# Tuning a nanobody against a BrnT family toxin

The target, a bacterial toxin of the BrnT family: MYNEHLNGLQFAWDESKECANRLKHGVSFSEAAAAFNDPHARRFFDSYHSEDEDRFILLGMSSRPRLLVVCHCYREEGRIIRIISARKADAEETQAYHLQRHDA

The starting binder, a nanobody (VHH): QVQLQESGGGSVQAGGSLTLSCAASGYTSRIAIVGWFRQAPGKENEGVAAINFGDGSTTYADSVKGRFTISRDNAKDTVYLRMNSLKPEDTAIYYCASWTLQRDSSRLKPYWGQGTQVTVSS

Folding the sequences together gives this model.
Amino acid sequence: MYNEHLNGLQFAWDESKECANRLKHGVSFSEAAAAFNDPHARRFFDSYHSEDEDRFILLGMSSRPRLLVVCHCYREEGRIIRIISARKADAEETQAYHLQRHDA
Amino acid sequence: QVQLQESGGGSVQAGGSLTLSCAASGYTSRIAIVGWFRQAPGKENEGVAAINFGDGSTTYADSVKGRFTISRDNAKDTVYLRMNSLKPEDTAIYYCASWTLQRDSSRLKPYWGQGTQVTVSS
Repeated sequence: MYNEHLNGLQFAWDESKECANRLKHGVSFSEAAAAFNDPHARRFFDSYHSEDEDRFILLGMSSRPRLLVVCHCYREEGRIIRIISARKADAEETQAYHLQRHDA
Repeated sequence: QVQLQESGGGSVQAGGSLTLSCAASGYTSRIAIVGWFRQAPGKENEGVAAINFGDGSTTYADSVKGRFTISRDNAKDTVYLRMNSLKPEDTAIYYCASWTLQRDSSRLKPYWGQGTQVTVSS
């Protein structure tokens, strides 16, 4: 189990799952954690994958930058964000994100 | 599959108001985001407003901030766009779209309504 702190947020993940995700999707979980700092990120409930625990999806911009879809759940009464998977957003998901764009 | 039906379009004089409705049916429990878009003749499709079904947050294009309000009625699976202080520049076909979670890939896929015409005359 790997732990990382970023801008006051605490993250955790399984190192073997992170490695598999990097091979499959080309996205590290460290990059995925950075997307949680996107002030324009959208978060929503993943009803398909919330059988054993509540799972959530973040649609957010990483620090590289690129738009990611990050599947996660919460541990320790919400103090820890557990990253489960991360991938680049596709064109249709990118459209949803930019619809939510607003000026400063 | 999610099905969307827009209504509420029509003709109004500048300064007037209209409220558009987007009624959702089908697998609505998987809707993540609903947005309103518009397309005027000879122009590109423009995002107008969006609402996140997860936390209720809303966003607006700069051209409509302070004049348009997006809201939802959870009991009826209906999203509204209240349009006040309408201008001739708001004339367009307005579409609603939902980004809905897909079972096998956790992908968001858009589903579009057929559009409703709004005409603002000076």

The site on the target combined strand residues (Arg42 to Phe45, Phe56, Ile57 and Arg87), a loop from Asp46 to His49, and a helical stretch from Glu92 to Gln100. It offered exposed aromatic rings alongside charged and polar groups. Numbering is sequential along each chain and follows no antibody scheme.

All structures and all verdicts on binding were computed, not measured. Each mutant was built from, and compared with, the best design so far, called the incumbent.

## 1. G54Y

The G54Y mutant was expected to bind more strongly than the starting design. In the binder's CDR2, Gly54 had only grazed the target's Arg43, whereas Tyr54 lay against Phe44, Phe45 and Phe56. The binder's Arg30 also gained a hydrogen bond to the target's Ser47. Glycine has no side chain to cover an aromatic patch, so the gain probably came from burying those rings under a tyrosine. This mutant became the incumbent.

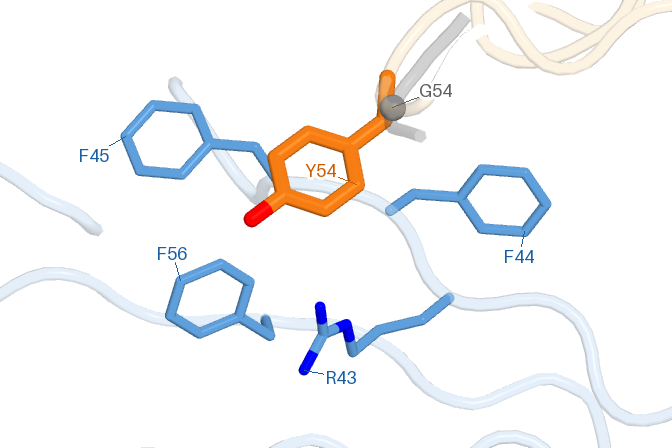
G54Y near the target's Arg43, Phe44, Phe45 and Phe56, with the old side chain gray, the new one orange and target residues blue. In every panel, a dashed line is a polar contact in that particular model; the text counts only contacts that most of the models share.

## 2. P110L

Modeling suggested that, with P110L, the binder retained its affinity. Pro110, in CDR3, had rested on the target's Glu92. Leucine kept that contact and added a backbone hydrogen bond, plausibly through the amide hydrogen that proline lacks. However, the binder's Leu108 and Trp112 lost contact with the target's Phe44 and Gln95, respectively, perhaps offsetting the new bond. Proline stayed.

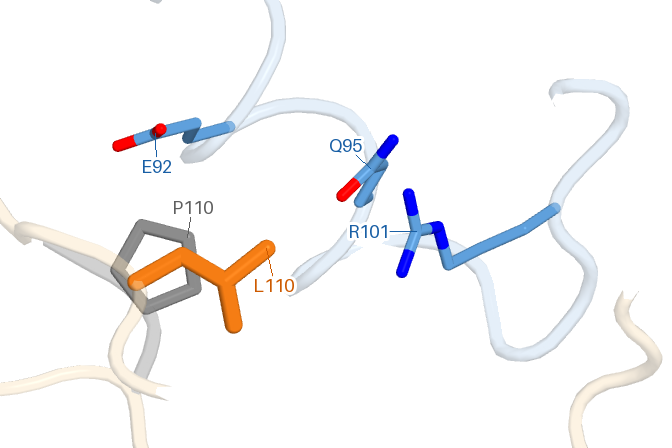
P110L beside the target's Glu92, Gln95 and Arg101.

## 3. Y54K/L101Q/R103G

Per the model, binding after Y54K/L101Q/R103G fell far below the incumbent's, and the mutant could not be placed reliably on the target. The binder's Tyr54 had covered the phenylalanine patch. In CDR3, Leu101 had brushed the target's Phe45, Asp46, Tyr48 and Ile57, while Arg103 had leaned on Tyr48. Trading an aromatic ring for a charged lysine was a likely cause, but the three changes could not be separated. None was kept.

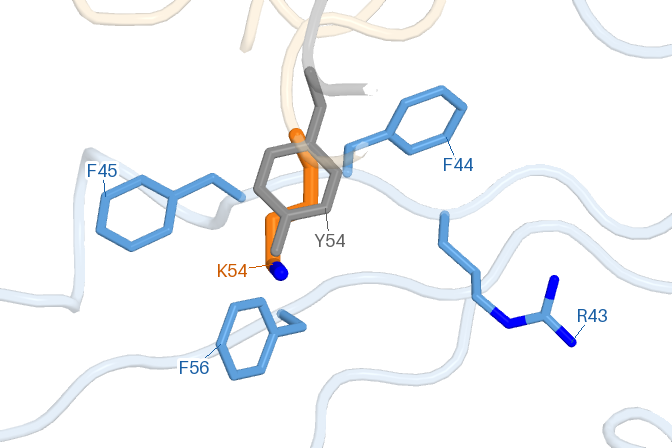
Y54K with the target's Arg43, Phe44, Phe45 and Phe56.

## 4. N52D/Q102G/S106E

What N52D/Q102G/S106E did to predicted binding was to reduce it sharply, leaving no trustworthy complex. The binder's Asn52, in CDR2, had hydrogen-bonded to the backbone of the target's Arg43 and touched Phe44. In CDR3, Gln102 had skimmed the target's Tyr48, and Ser106 had hydrogen-bonded to Asp46 while contacting Ile57. Aspartate lacks asparagine's side-chain hydrogen-bond donor, glycine loosens a loop, and glutamate could repel Asp46. Any of these may have contributed, and the incumbent stood.

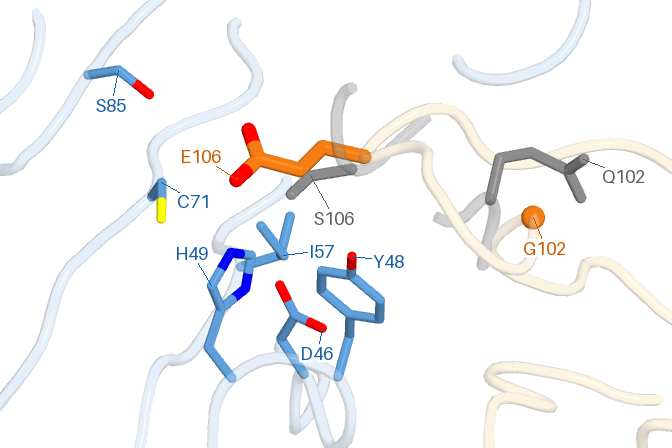
S106E and Q102G near the target's Asp46, Tyr48, His49 and Ile57.

## 5. N52Y

The N52Y substitution reduced predicted affinity. The binder's Tyr52 lay against the target's Arg42, giving up asparagine's hydrogen bond to the Arg43 backbone and its contact with Phe44. The nearby binder residue Tyr54 lost Phe44 as well. This position seemed to need a compact polar group that could reach the strand's backbone without disturbing its neighbors. Asparagine was retained.

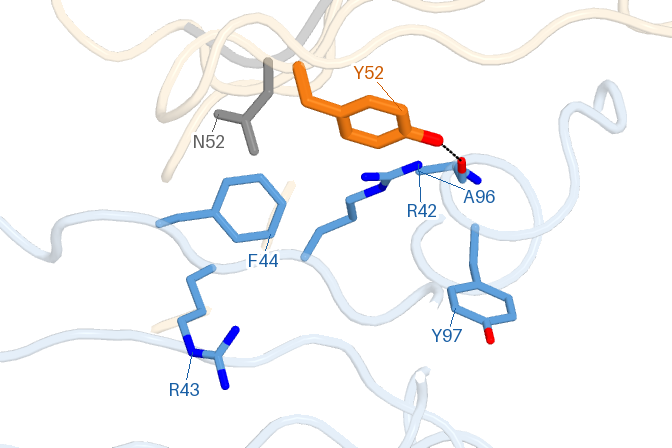
N52Y next to the target's Arg42, Arg43 and Phe44.

## 6. L108H

The L108H mutant was expected to bind far more weakly than the incumbent, and no dependable binding mode emerged. Leu108, in the binder's CDR3, had nestled against the target's Phe44 and made a backbone hydrogen bond to Glu93. Histidine can offer the same backbone groups, so the loss pointed to the side chain: a flat, polar ring was presumably a poor replacement for branched, nonpolar leucine. The change was discarded.

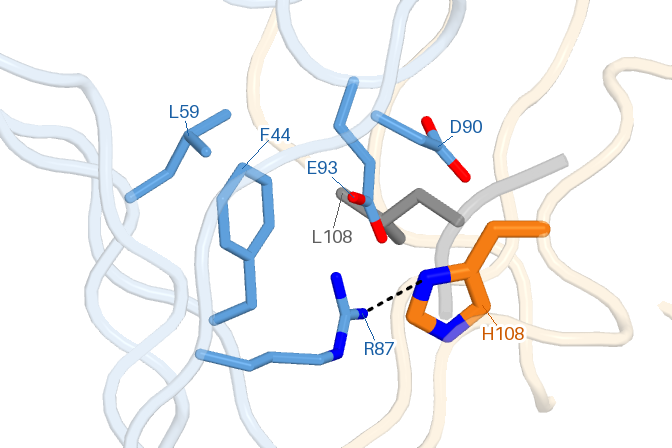
L108H among the target's Phe44, Leu59, Arg87, Asp90 and Glu93.

## 7. N52S/T59H/L108A

Modeling suggested that, upon N52S/T59H/L108A, the binder lost much of its affinity, and its position on the target became uncertain. The binder's Thr59, in CDR2, had made only glancing contact with the target's Arg42 and Leu99. The other changes shortened Asn52 and Leu108, which had both touched the target's Phe44 and had each proved sensitive alone. They were the likelier culprits, although neither was isolated here. The incumbent remained.

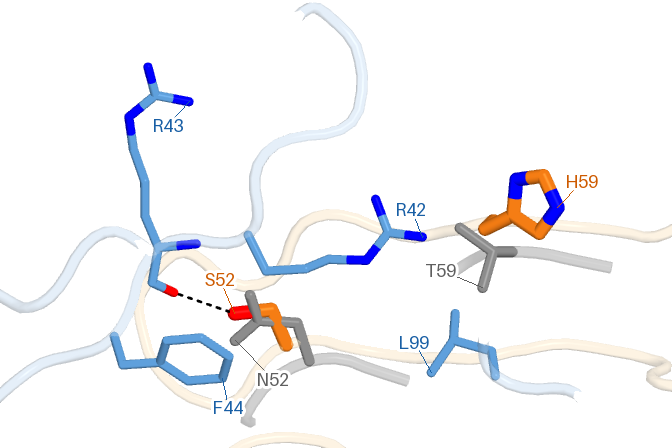
T59H and N52S with the target's Arg42, Arg43, Phe44 and Leu99.

## 8. T59D/Q102F/S106V

Per the model, T59D/Q102F/S106V moved binding neither up nor down. The binder's Asp59 formed a salt bridge with the target's Arg42 and touched Gln100, while Phe102 skimmed Tyr48 as glutamine had. Val106 kept the contact with the target's Ile57 but exchanged serine's hydrogen bond to Asp46 for a backbone bond to Arg87.

Elsewhere, the binder's Leu101 settled against the target's Ile57, but its Arg30 lost the bond to Ser47 and its Trp112 left Gln95. Gains and losses may have canceled, and the changes were not adopted.

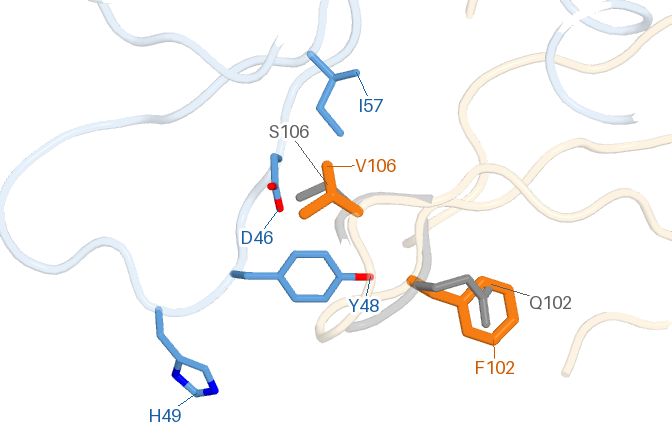
S106V and Q102F beside the target's Asp46, Tyr48, His49 and Ile57.

## 9. N52I/W99H/L108K

The computed effect of N52I/W99H/L108K was a steep drop in binding, with no credible docked structure. Trp99, in the binder's CDR3, had hydrogen-bonded to the backbone of the target's Glu92 and covered Gln95 and Ala96. Histidine offered less surface for that helix, isoleucine could not reproduce Asn52's side-chain hydrogen bond, and lysine put a charge in place of nonpolar Leu108. The blame could not be apportioned, and all three were dropped.

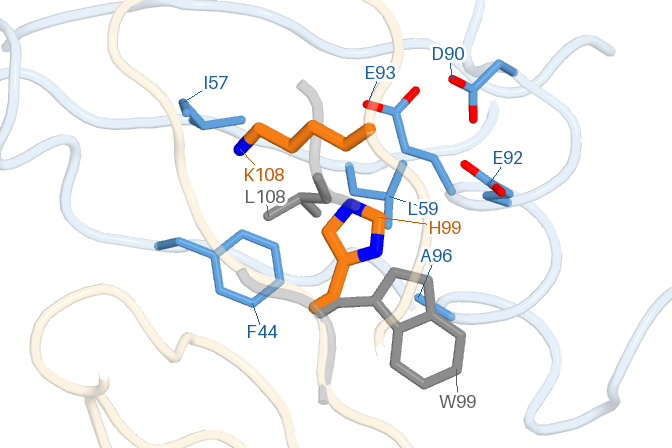
W99H and L108K, laid onto the earlier design's pose, with the target's Phe44, Ile57, Glu92, Glu93 and Ala96.

## 10. I33L/R103E/S105D

The I33L/R103E/S105D combination enhanced predicted affinity. In the binder's CDR1, Ile33 had contacted only the target's Phe44, whereas Leu33 also reached Arg42 and Ala96. In CDR3, Glu103 preserved arginine's contact with the target's Tyr48 and added a backbone hydrogen bond to His49. Asp105 turned serine's faint contact with the target's Arg87 into another backbone hydrogen bond. The binder's Trp112 lost its contact with Gln95.

Leucine's different branching may have fitted better between strand and helix, and the acidic residues may have helped position CDR3, but no single change could be credited. This mutant became the incumbent, carrying Tyr54 with it.

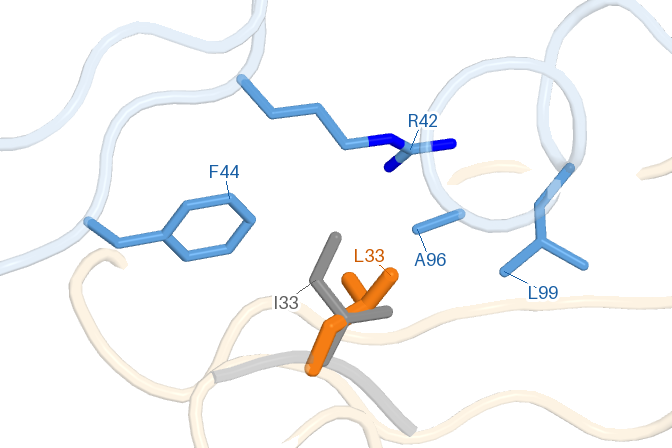
I33L amid the target's Arg42, Phe44, Ala96 and Leu99.

## 11. S29K

The S29K mutant was expected to bind on a par with the new incumbent. Neither serine nor lysine at this CDR1 position made lasting contact with the target, so the added charge probably faced solvent. The binder's Ser106 lost a hydrogen bond that it made to the target's His49 in the incumbent, at no apparent cost. Ser29 stayed.

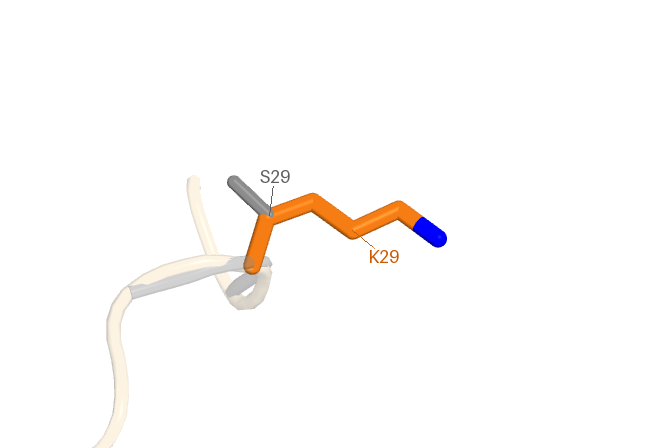
S29K, with no target residue close enough to be drawn.

## 12. R30S

Modeling suggested that the binder kept its affinity after R30S. Arg30, in CDR1, had hydrogen-bonded to the target's Ser47 and lain along Tyr48, whereas the shorter serine only brushed them. Those contacts appeared to be worth little, perhaps because a flexible, exposed arginine pays for its bonds by giving up motion and bound water. The incumbent was unchanged.

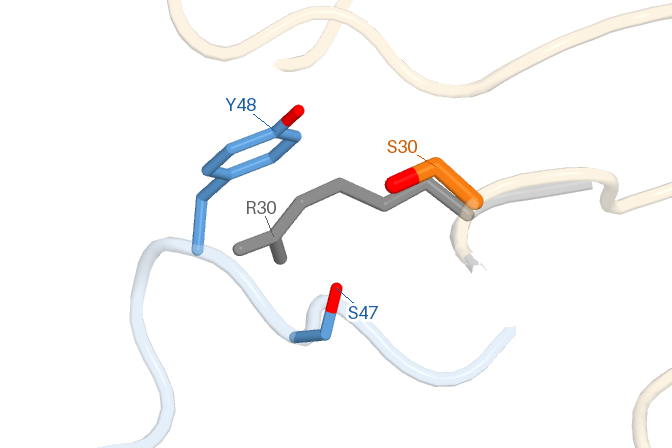
R30S near the target's Ser47 and Tyr48.

## 13. L33Y/S106F/P110N

Per the model, L33Y/S106F/P110N sent binding steeply downward. The binder's Tyr33 kept leucine's partners, and Asn110 stayed on the target's Glu92, adding a backbone hydrogen bond. Phe106 contacted the target's Ile57, Cys71 and Ser85 but forfeited serine's hydrogen bonds to Asp46 and His49. Elsewhere, the binder's Asp105 gained a salt bridge to Arg87, and its Glu46 and Trp112 met the target's His102 and Gln95, respectively.

The contacts alone did not explain so large a loss. Valine had been tolerated at binder position 106 without the Asp46 bond, so crowding by the new rings was one possibility. The mutant was set aside.

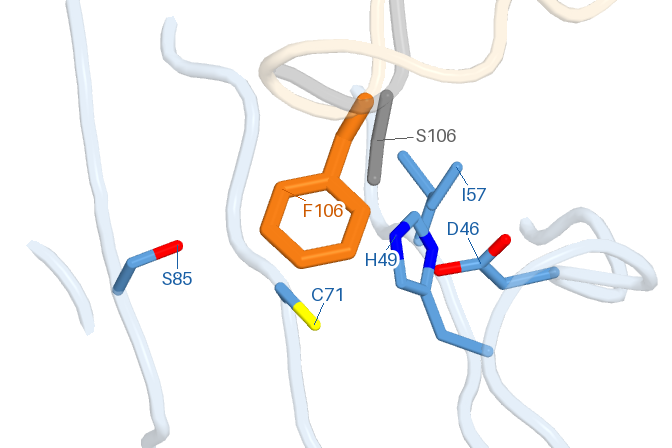
S106F among the target's Asp46, His49, Ile57, Cys71 and Ser85.

## 14. L108W

What L108W did to modeled binding was to weaken it greatly. The binder's Trp108 kept the contact with the target's Phe44 and the backbone bond to Glu93, and extended to Ile57, Leu59 and Val69. The binder's Leu101 also reached Ile57, its Asp105 formed a salt bridge with Lys24, and its Ser106 made a backbone bond to Arg87.

These additions did not account for the decline. Taken with L108H, the result suggested a pocket matched to leucine's size and shape, which tryptophan could enter only with strain. Leucine was retained.

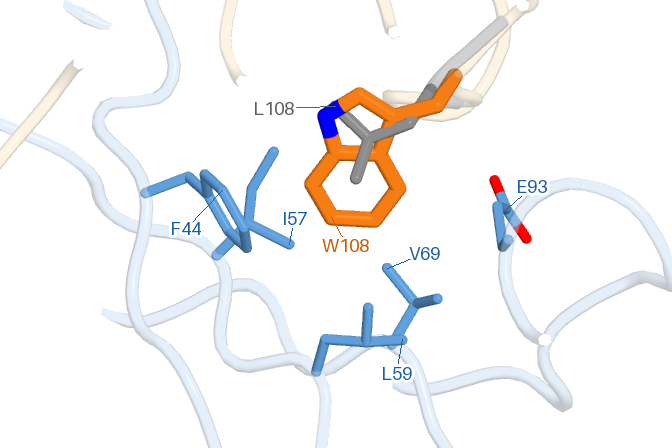
L108W with the target's Phe44, Ile57, Leu59, Val69 and Glu93.

## 15. K109R

The K109R substitution was neutral with respect to predicted affinity. Lys109, in the binder's CDR3, had scarcely reached the target's Glu92, whereas arginine formed salt bridges with Asp90 and Glu92. Surface ion pairs compete with water, which may explain why they brought no net benefit. The change was not kept.

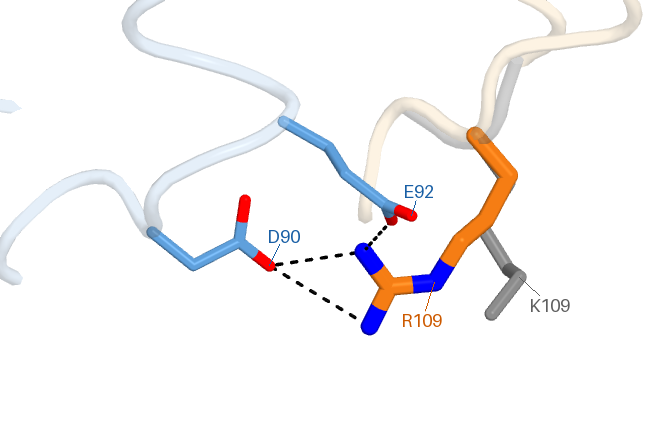
K109R beside the target's Asp90 and Glu92.

## 16. A32G

The A32G mutant was expected to bind about as well as the incumbent. Ala32, in the binder's CDR1, had set its methyl group against the target's Phe44, and glycine left only a slight contact. The binder's Leu33, Asn52, Tyr54 and Leu108 also touched that ring, so the methyl was probably dispensable. Alanine stayed.

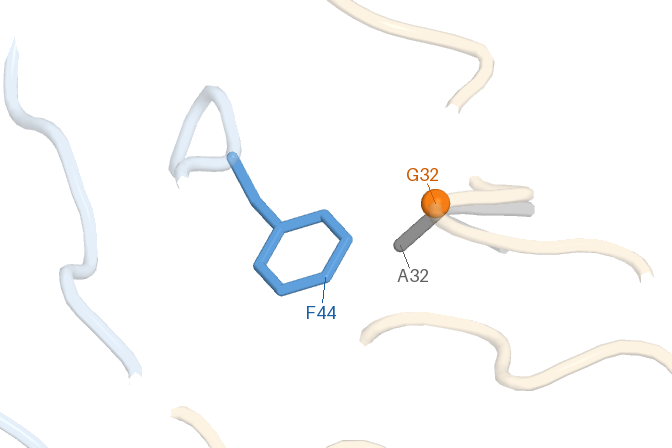
A32G next to the target's Phe44.

## What the predictions favored

The best design was mutant 10, which carried I33L/G54Y/R103E/S105D relative to the start. It was predicted to bind far better than the starting nanobody, and its interface was modeled with confidence.

Its sequence: QVQLQESGGGSVQAGGSLTLSCAASGYTSRIALVGWFRQAPGKENEGVAAINFYDGSTTYADSVKGRFTISRDNAKDTVYLRMNSLKPEDTAIYYCASWTLQEDDSRLKPYWGQGTQVTVSS

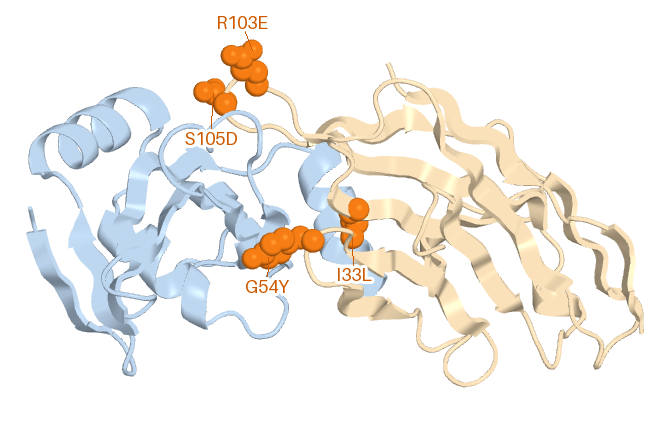
The whole final complex, with the target pale blue, the binder pale orange and the side chains that differ from the start as orange spheres.

The predictions favored a binder built around the target's Phe44. Single changes supported an aromatic residue at binder position 54, covering Phe44, Phe45 and Phe56; a compact asparagine at 52, bonded to the Arg43 backbone; and a medium-sized, nonpolar leucine at 108. Leu33, Glu103 and Asp105 were supported only as a group. The binder's Trp99 lay along the target's helix, and its small, polar Ser106 bonded to the Asp46–His49 loop, though neither was tested alone.

Binder positions 29, 30, 32, 109 and 110 tolerated the changes tried, and new salt bridges brought no evident gain. The predictions argued against tyrosine at 52, against histidine or tryptophan at 108, and against adding bulk merely to multiply contacts. This target appeared to reward side chains that covered its aromatic patch and fitted the available space while preserving hydrogen bonds to its backbone.